Editing a minibinder against a fungal nuclease-like protein

The starting design was a 63-residue minibinder that laid its second helix across a largely hydrophobic face of the target, a PD-(D/E)XK nuclease-like domain-containing protein from Hypocreomycetidae. All the complexes described here were modelled, and the binding outcomes were predicted from them rather than measured.

Target sequence: MVNFMPCSTAGLIDAYLPSSSVSKKVDFCIYIDPAHDDDNPPAESQSAVLNSRDQLPDGVINHTDYYPLRDRPIALSIETKRTGEGWDGATLQLSVWQAAHWRLLDLLNSDREDEPAPLPGFLPGIIIQGHGWYLVIATTENMKTVCWNKINIGSTDSVIGVYQIICGLQILRRWARDSYWPAFRRIILPMPT

Starting binder sequence: MKTLLELIAEKDPSNEKERFYLAYEIIAQFFLLESMDPGKSIKVSDNITLRKDEDGDIVVKES

Along that helix, the binder's Phe20, Ala23, Tyr24, Ile27 and Phe31 covered a patch built around the target's Phe4, Phe28 and Trp133. The binder's first helix and the following loop lay on one flank, while its three strands rested against the target helix running from Val159 to Arg174.

Round 1. The edit was valine in place of the binder's Glu34, which had formed a hydrogen bond with the target's Gln170 and a salt bridge with Arg173. Given this edit, the model expected essentially unaltered binding, and it was not kept. Valine still touched Arg173 but made neither polar bond, suggesting that those bonds were not indispensable.

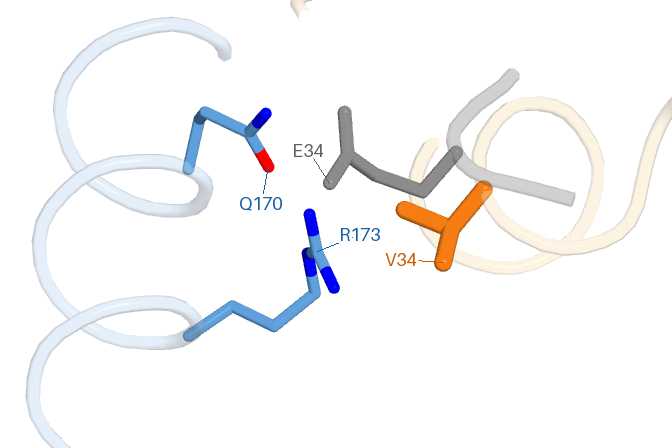
Valine in place of Glu34 beside the target's Gln170 and Arg173, with the old side chain gray, the new one orange and target residues blue. Here and below, any dashes link polar atoms that lie close in one sampled model; the discussion ignores those that don't recur across predictions.

Round 2. The binder received aspartate in place of Glu16, a salt-bridge partner of the target's Arg82, and lysine in place of Phe20, which had rested on the target's Asp27 and Phe28. The pair left predicted binding about unchanged and was set aside. Aspartate preserved the bridge, while lysine gave up Phe28 and paired with Asp27. Gains and losses may have cancelled.

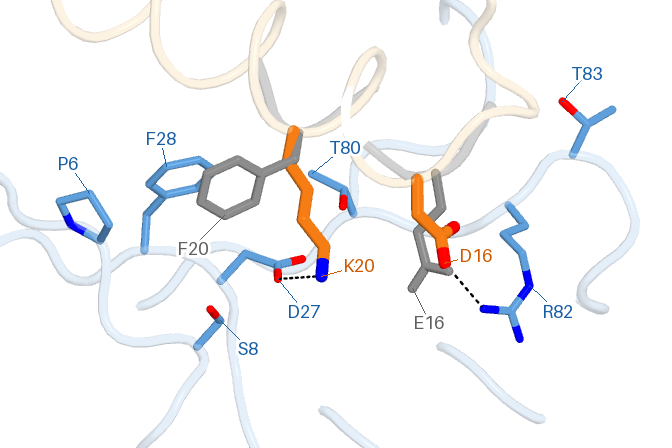
Aspartate in place of Glu16 and lysine in place of Phe20, near the target's Asp27, Phe28 and Arg82.

Round 3. Glutamine went in place of the binder's Leu50, which had leaned on the target's Tyr163 and Ile166, and alanine in place of Gly56, whose backbone had hydrogen-bonded to the target's Gln170 and Arg174. The result was likely a far poorer binder than the best design so far, and was dropped. The model could not place it reliably. Either a polar group in a hydrophobic contact or a less flexible backbone could have been responsible.

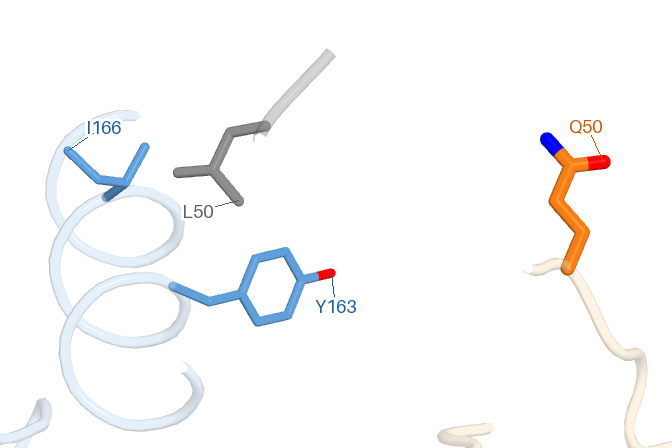
Glutamine in place of Leu50, with the variant laid onto the earlier pose beside the target's Tyr163 and Ile166.

Round 4. Leucine in place of the binder's Glu16 came with valine in place of Glu34; the glutamates had paired with the target's Arg82 and Arg173, respectively. The predicted verdict was impairment, so neither edit stayed. Both new residues touched their arginines without forming salt bridges. Since valine alone had been tolerated, suspicion fell on leucine, or on losing both bridges at once.

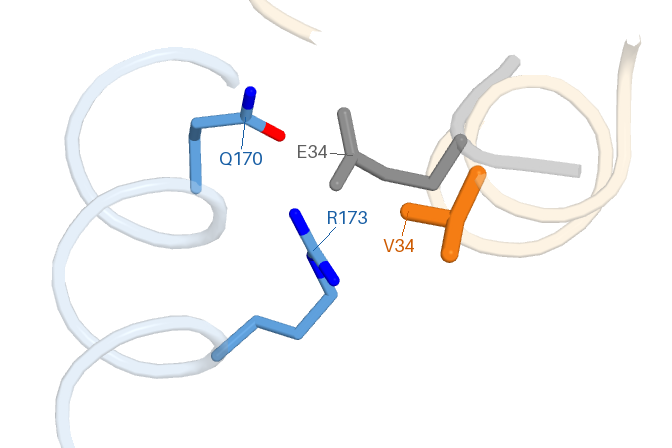
Valine in place of Glu34, with the target's Gln170 and Arg173.

Round 5. The binder took histidine in place of Leu5, which had touched the target's Val159, and tryptophan in place of Glu34, the partner of the target's Gln170 and Arg173. The model expected greatly diminished binding, and both were discarded. Each kept its neighbours, but tryptophan made no polar bonds, and the binder's Gly56 lost its hydrogen bond to Gln170. Tryptophan's bulk or histidine's polarity might have been the cause.

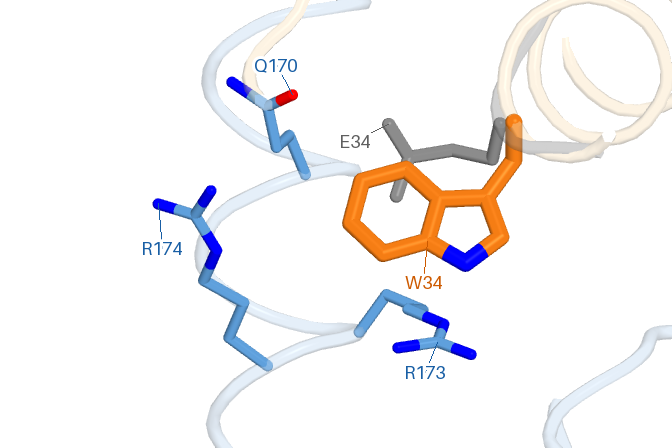
Tryptophan in place of Glu34, among the target's Gln170, Arg173 and Arg174.

Round 6. The edit was asparagine in place of the binder's Glu34, again replacing the residue bonded to the target's Gln170 and Arg173. It weakened predicted binding and was not retained. Asparagine merely rested against Arg173. Valine had done the same without penalty, so the contacts at this position did not explain the difference.

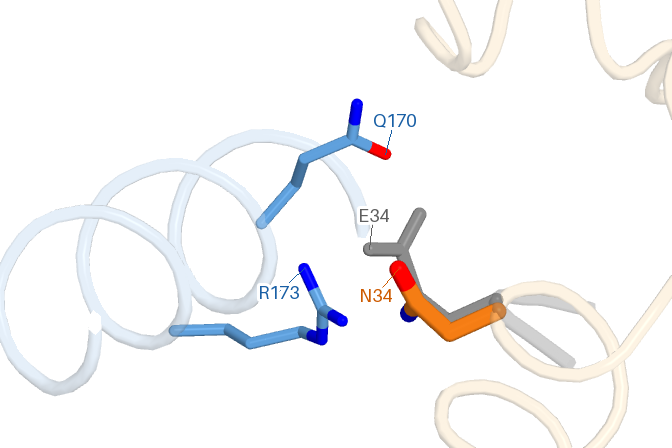
Asparagine in place of Glu34, next to the target's Gln170 and Arg173.

Round 7. Aspartate went in place of the binder's Ser14, which had only grazed the target's Thr83, and tyrosine in place of Phe30, which had lain against the target's Ile166, Leu169, Gln170 and Arg173. This was likely a better binder, and it became the best design so far. Aspartate hydrogen-bonded to the backbone and side chain of Thr83, while tyrosine preserved the ring's contacts. Anchoring the loop plausibly helped, although neither edit was tested alone.

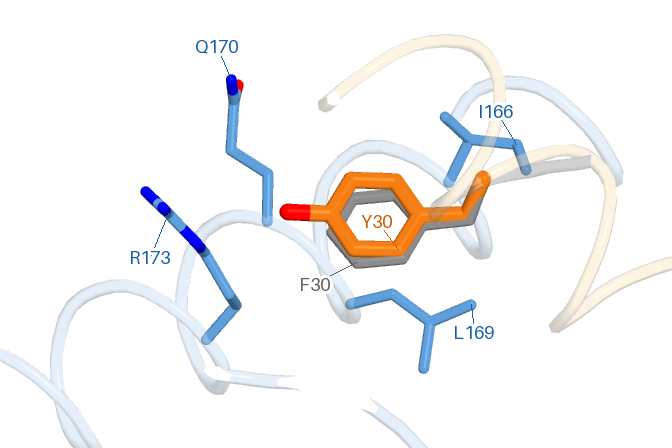
Tyrosine in place of Phe30, against the target's Ile166, Leu169, Gln170 and Arg173.

Round 8. With valine in place of the binder's Ile48, a strand residue touching the target's Val159, the predicted verdict was little change. Isoleucine therefore stayed. Valine reached the same partner, so the extra carbon of isoleucine apparently contributed little.

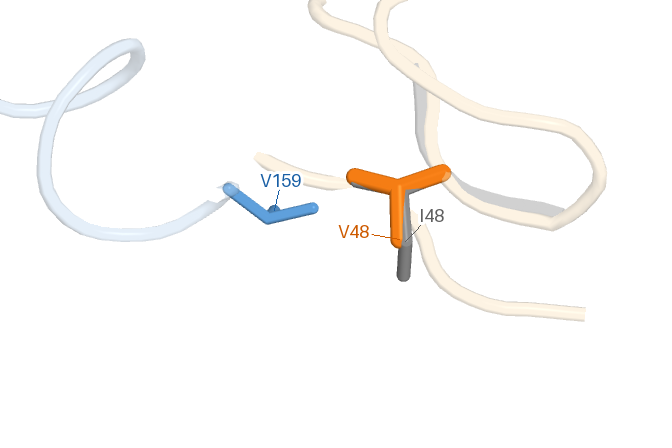
Valine in place of Ile48, beside the target's Val159.

Round 9. Tyrosine went in place of the binder's Arg19, which had hydrogen-bonded to the target's Thr80 and lain along Lys81 and Arg82. It came with isoleucine in place of Gly56, whose backbone had bonded to the target's Gln170 and Arg174. The model expected sharply diminished binding, and the pair was rejected. Tyrosine turned to the target's Gly130 and His131, isoleucine traded the backbone bonds for contact with Ile166, and the binder's Asp14 let go of Thr83. Disruption at either end could have accounted for the decline.

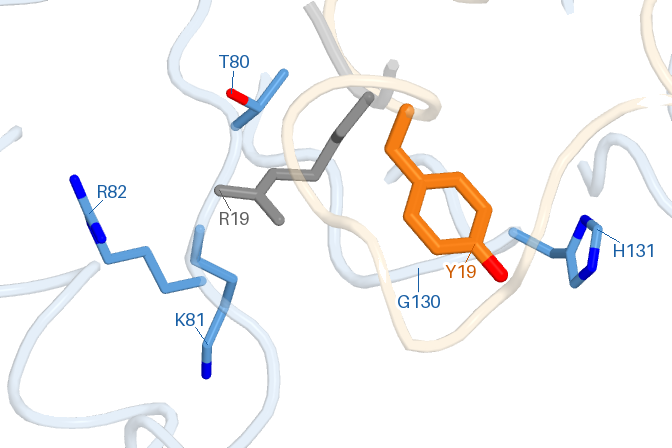
Tyrosine in place of Arg19, with the target's Thr80, Lys81, Arg82, Gly130 and His131.

Round 10. The edit was serine in place of the binder's Pro13, which had nestled against the target's Gly130 and His131. It greatly weakened predicted binding and was dropped. Serine found no lasting partner, and the binder's Asp14 and Arg19 lost their hydrogen bonds to the target's Thr83 and Thr80. Proline's rigid ring had probably held the loop in a shape that supported those bonds.

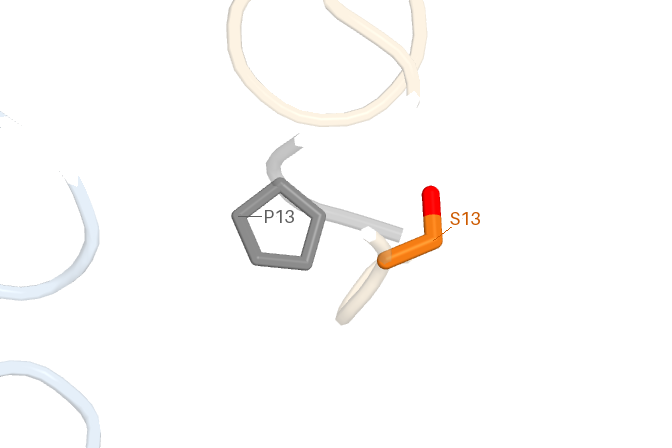
Serine in place of Pro13, with the old binder laid onto the new pose and no target residue near enough to draw.

Round 11. Phenylalanine went in place of the binder's Ile27, which had sat among the target's Phe4, Phe28, Ile78 and Trp133. This was likely a poorer binder than the best design so far, so isoleucine remained. The ring kept those partners and added Leu169, but the binder's Gly56 lost its bond to the target's Arg174. A larger residue may have unsettled an already well-filled pocket.

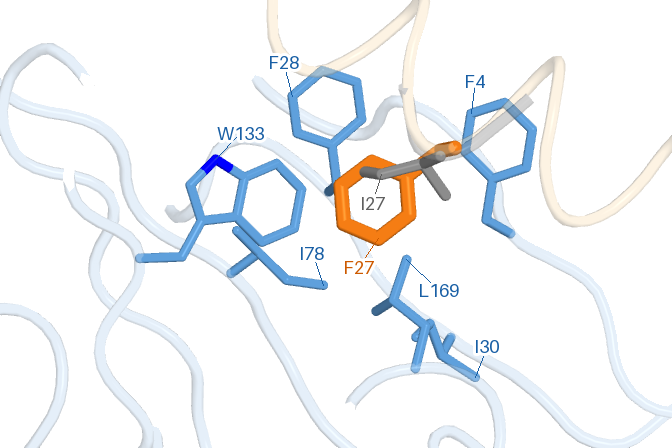
Phenylalanine in place of Ile27, surrounded by the target's Phe4, Phe28, Ile78, Trp133 and Leu169.

Round 12. With methionine in place of the binder's Ala23, which had touched the target's Phe28, the predicted verdict was severe impairment. The edit was discarded. Methionine also reached the target's Thr80, Ile128 and Trp133, but the binder's Arg19 lost its hold on Thr80. The longer side chain seemed to crowd out its neighbour, a reminder that more contact need not mean a better fit.

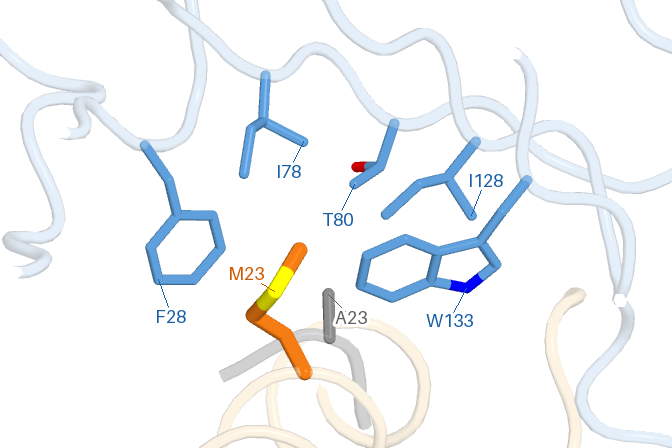
Methionine in place of Ala23, near the target's Phe28, Thr80, Ile128 and Trp133.

Round 13. The binder received histidine in place of Arg19, which had bonded to the target's Thr80, and glutamine in place of Glu34, which had bonded to the target's Gln170 and Arg173. The model expected diminished binding, and neither was kept. Histidine stayed beside Thr80 without the hydrogen bond, while glutamine hydrogen-bonded to both partners but could not form a salt bridge. Either loss might have mattered.

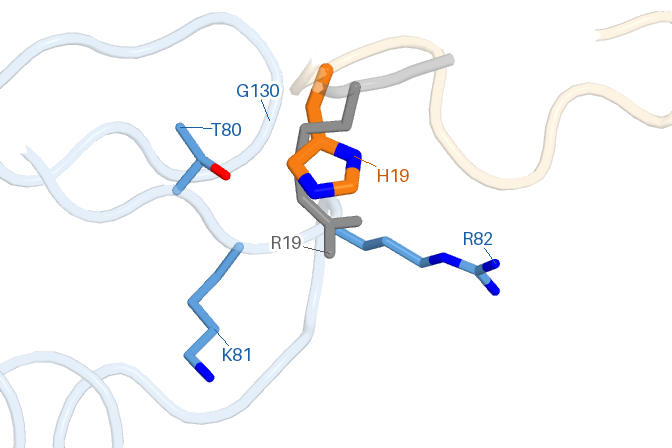
Histidine in place of Arg19, with the target's Thr80, Lys81, Arg82 and Gly130.

Round 14. Tyrosine went in place of the binder's Phe20, then touching the target's Pro6, Asp27 and Phe28, and arginine in place of Val60, which had touched the target's Tyr163. Together they left predicted binding much the same and were not adopted. Tyrosine lost only Pro6, and arginine still met Tyr163, perhaps through its hydrocarbon stem. Both sites appeared fairly accommodating.

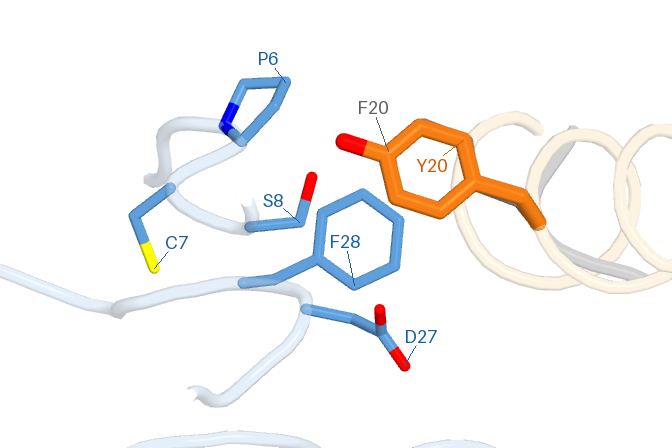
Tyrosine in place of Phe20, near the target's Pro6, Asp27 and Phe28.

Round 15. The sole edit was lysine in place of the binder's Phe20, the ring against the target's Pro6, Asp27 and Phe28. This was likely a better binder, and it became the best design so far. Lysine left Pro6 and Phe28 but formed a salt bridge with Asp27, whose negative charge probably suited it better than a ring. The same lysine had brought no net gain in round 2, where the accompanying Asp16 or the earlier background may have masked a benefit.

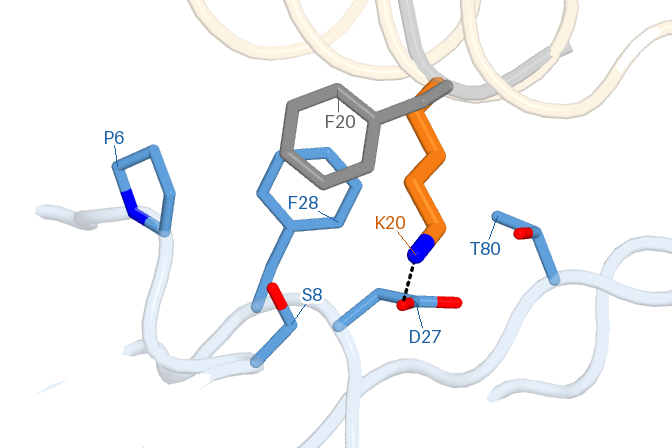
Lysine in place of Phe20, with the target's Pro6, Asp27 and Phe28.

Round 16. Phenylalanine went in place of the binder's Leu5, by now only brushing the target's Thr156, Ser158, Val159 and Val162. The predicted verdict was impairment, and leucine stayed. The ring settled against the target's Asp157, Ser158 and Val159, while contacts elsewhere slipped, including that of the binder's Phe31 with the target's Ile30. The added bulk may have shifted the binder's seating.

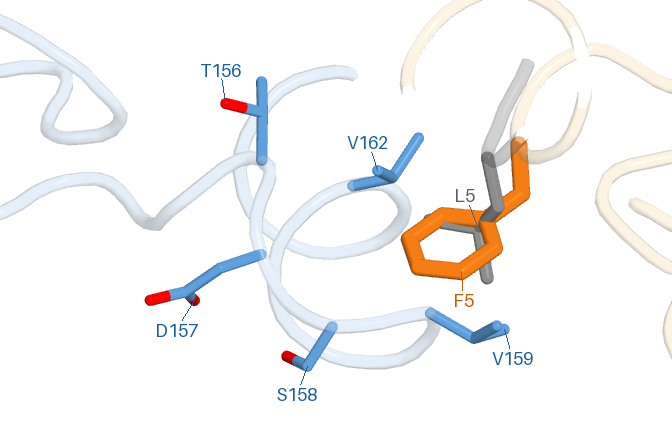
Phenylalanine in place of Leu5, alongside the target's Thr156, Asp157, Ser158, Val159 and Val162.

Round 17. Given lysine in place of the binder's Ala23, the small residue facing the target's Phe28, the model expected drastically diminished binding. The edit was rejected, and no dependable placement emerged. As with methionine, there was probably too little room, and burying a charge would have added to the cost.

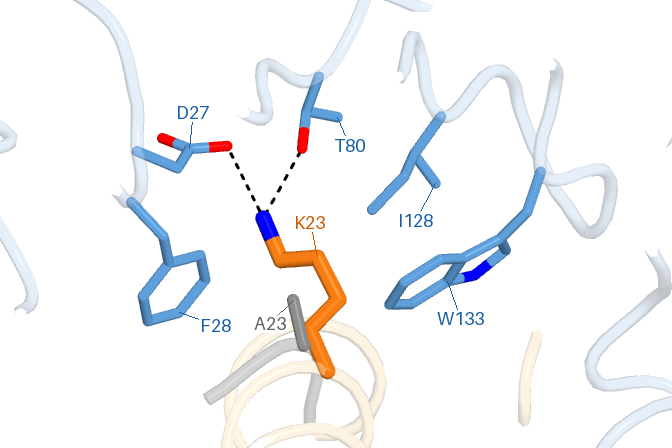
Lysine in place of Ala23, shown with the target's Asp27, Phe28, Thr80, Ile128 and Trp133.

Round 18. The edit was glutamine in place of the binder's Tyr30, which had lain against the target's Ile166, Leu169, Gln170 and Arg173. It greatly weakened predicted binding and was dropped. Glutamine lost Arg173 while keeping the others. A slim, polar side chain probably covered this partly hydrophobic surface less well than either aromatic ring had.

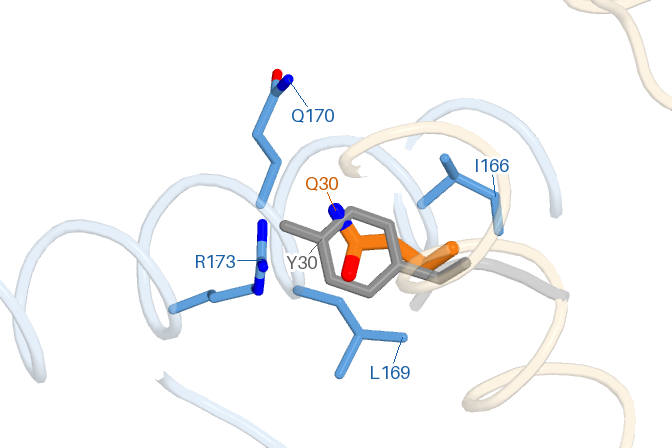
Glutamine in place of Tyr30, beside the target's Ile166, Leu169, Gln170 and Arg173.

The best design overall came from round 15 and carried aspartate in place of Ser14, lysine in place of Phe20 and tyrosine in place of Phe30. It was predicted to bind far better than the starting design, with a confidently modelled interface.

Final binder sequence: MKTLLELIAEKDPDNEKERKYLAYEIIAQYFLLESMDPGKSIKVSDNITLRKDEDGDIVVKES

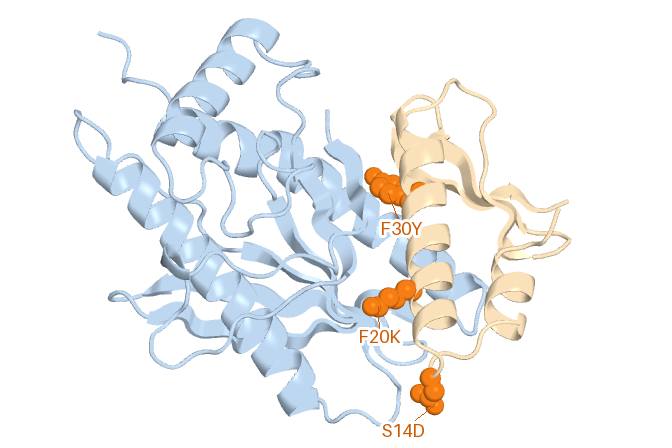
The whole final complex, with the target pale blue, the binder pale orange and the side chains that differ from the start as orange spheres.

For this target, the predictions favored a closely fitted hydrophobic centre: a small residue at binder position 23, isoleucine rather than a ring at 27, and an aromatic at 30. The binder's Tyr24 and Phe31, never varied, covered the area around the target's Phe4, while hydrophobic strand residues lined the target's Val159, Tyr163 and Ile166.

At the edges, the predictions favored lysine at binder position 20 facing the target's Asp27, and proline at 13 followed by an aspartate bonded to the target's Thr83, though that aspartate shared its credit with Tyr30. Keeping the binder's Arg19, Leu50 and Gly56 looked prudent, but each was changed only alongside another edit. Position 34 accepted glutamate or valine, and position 48 isoleucine or valine. The predictions argued against extra bulk at binder positions 5, 23 and 27, asparagine at 34, giving up the ring at 30, and loosening the loop at 13.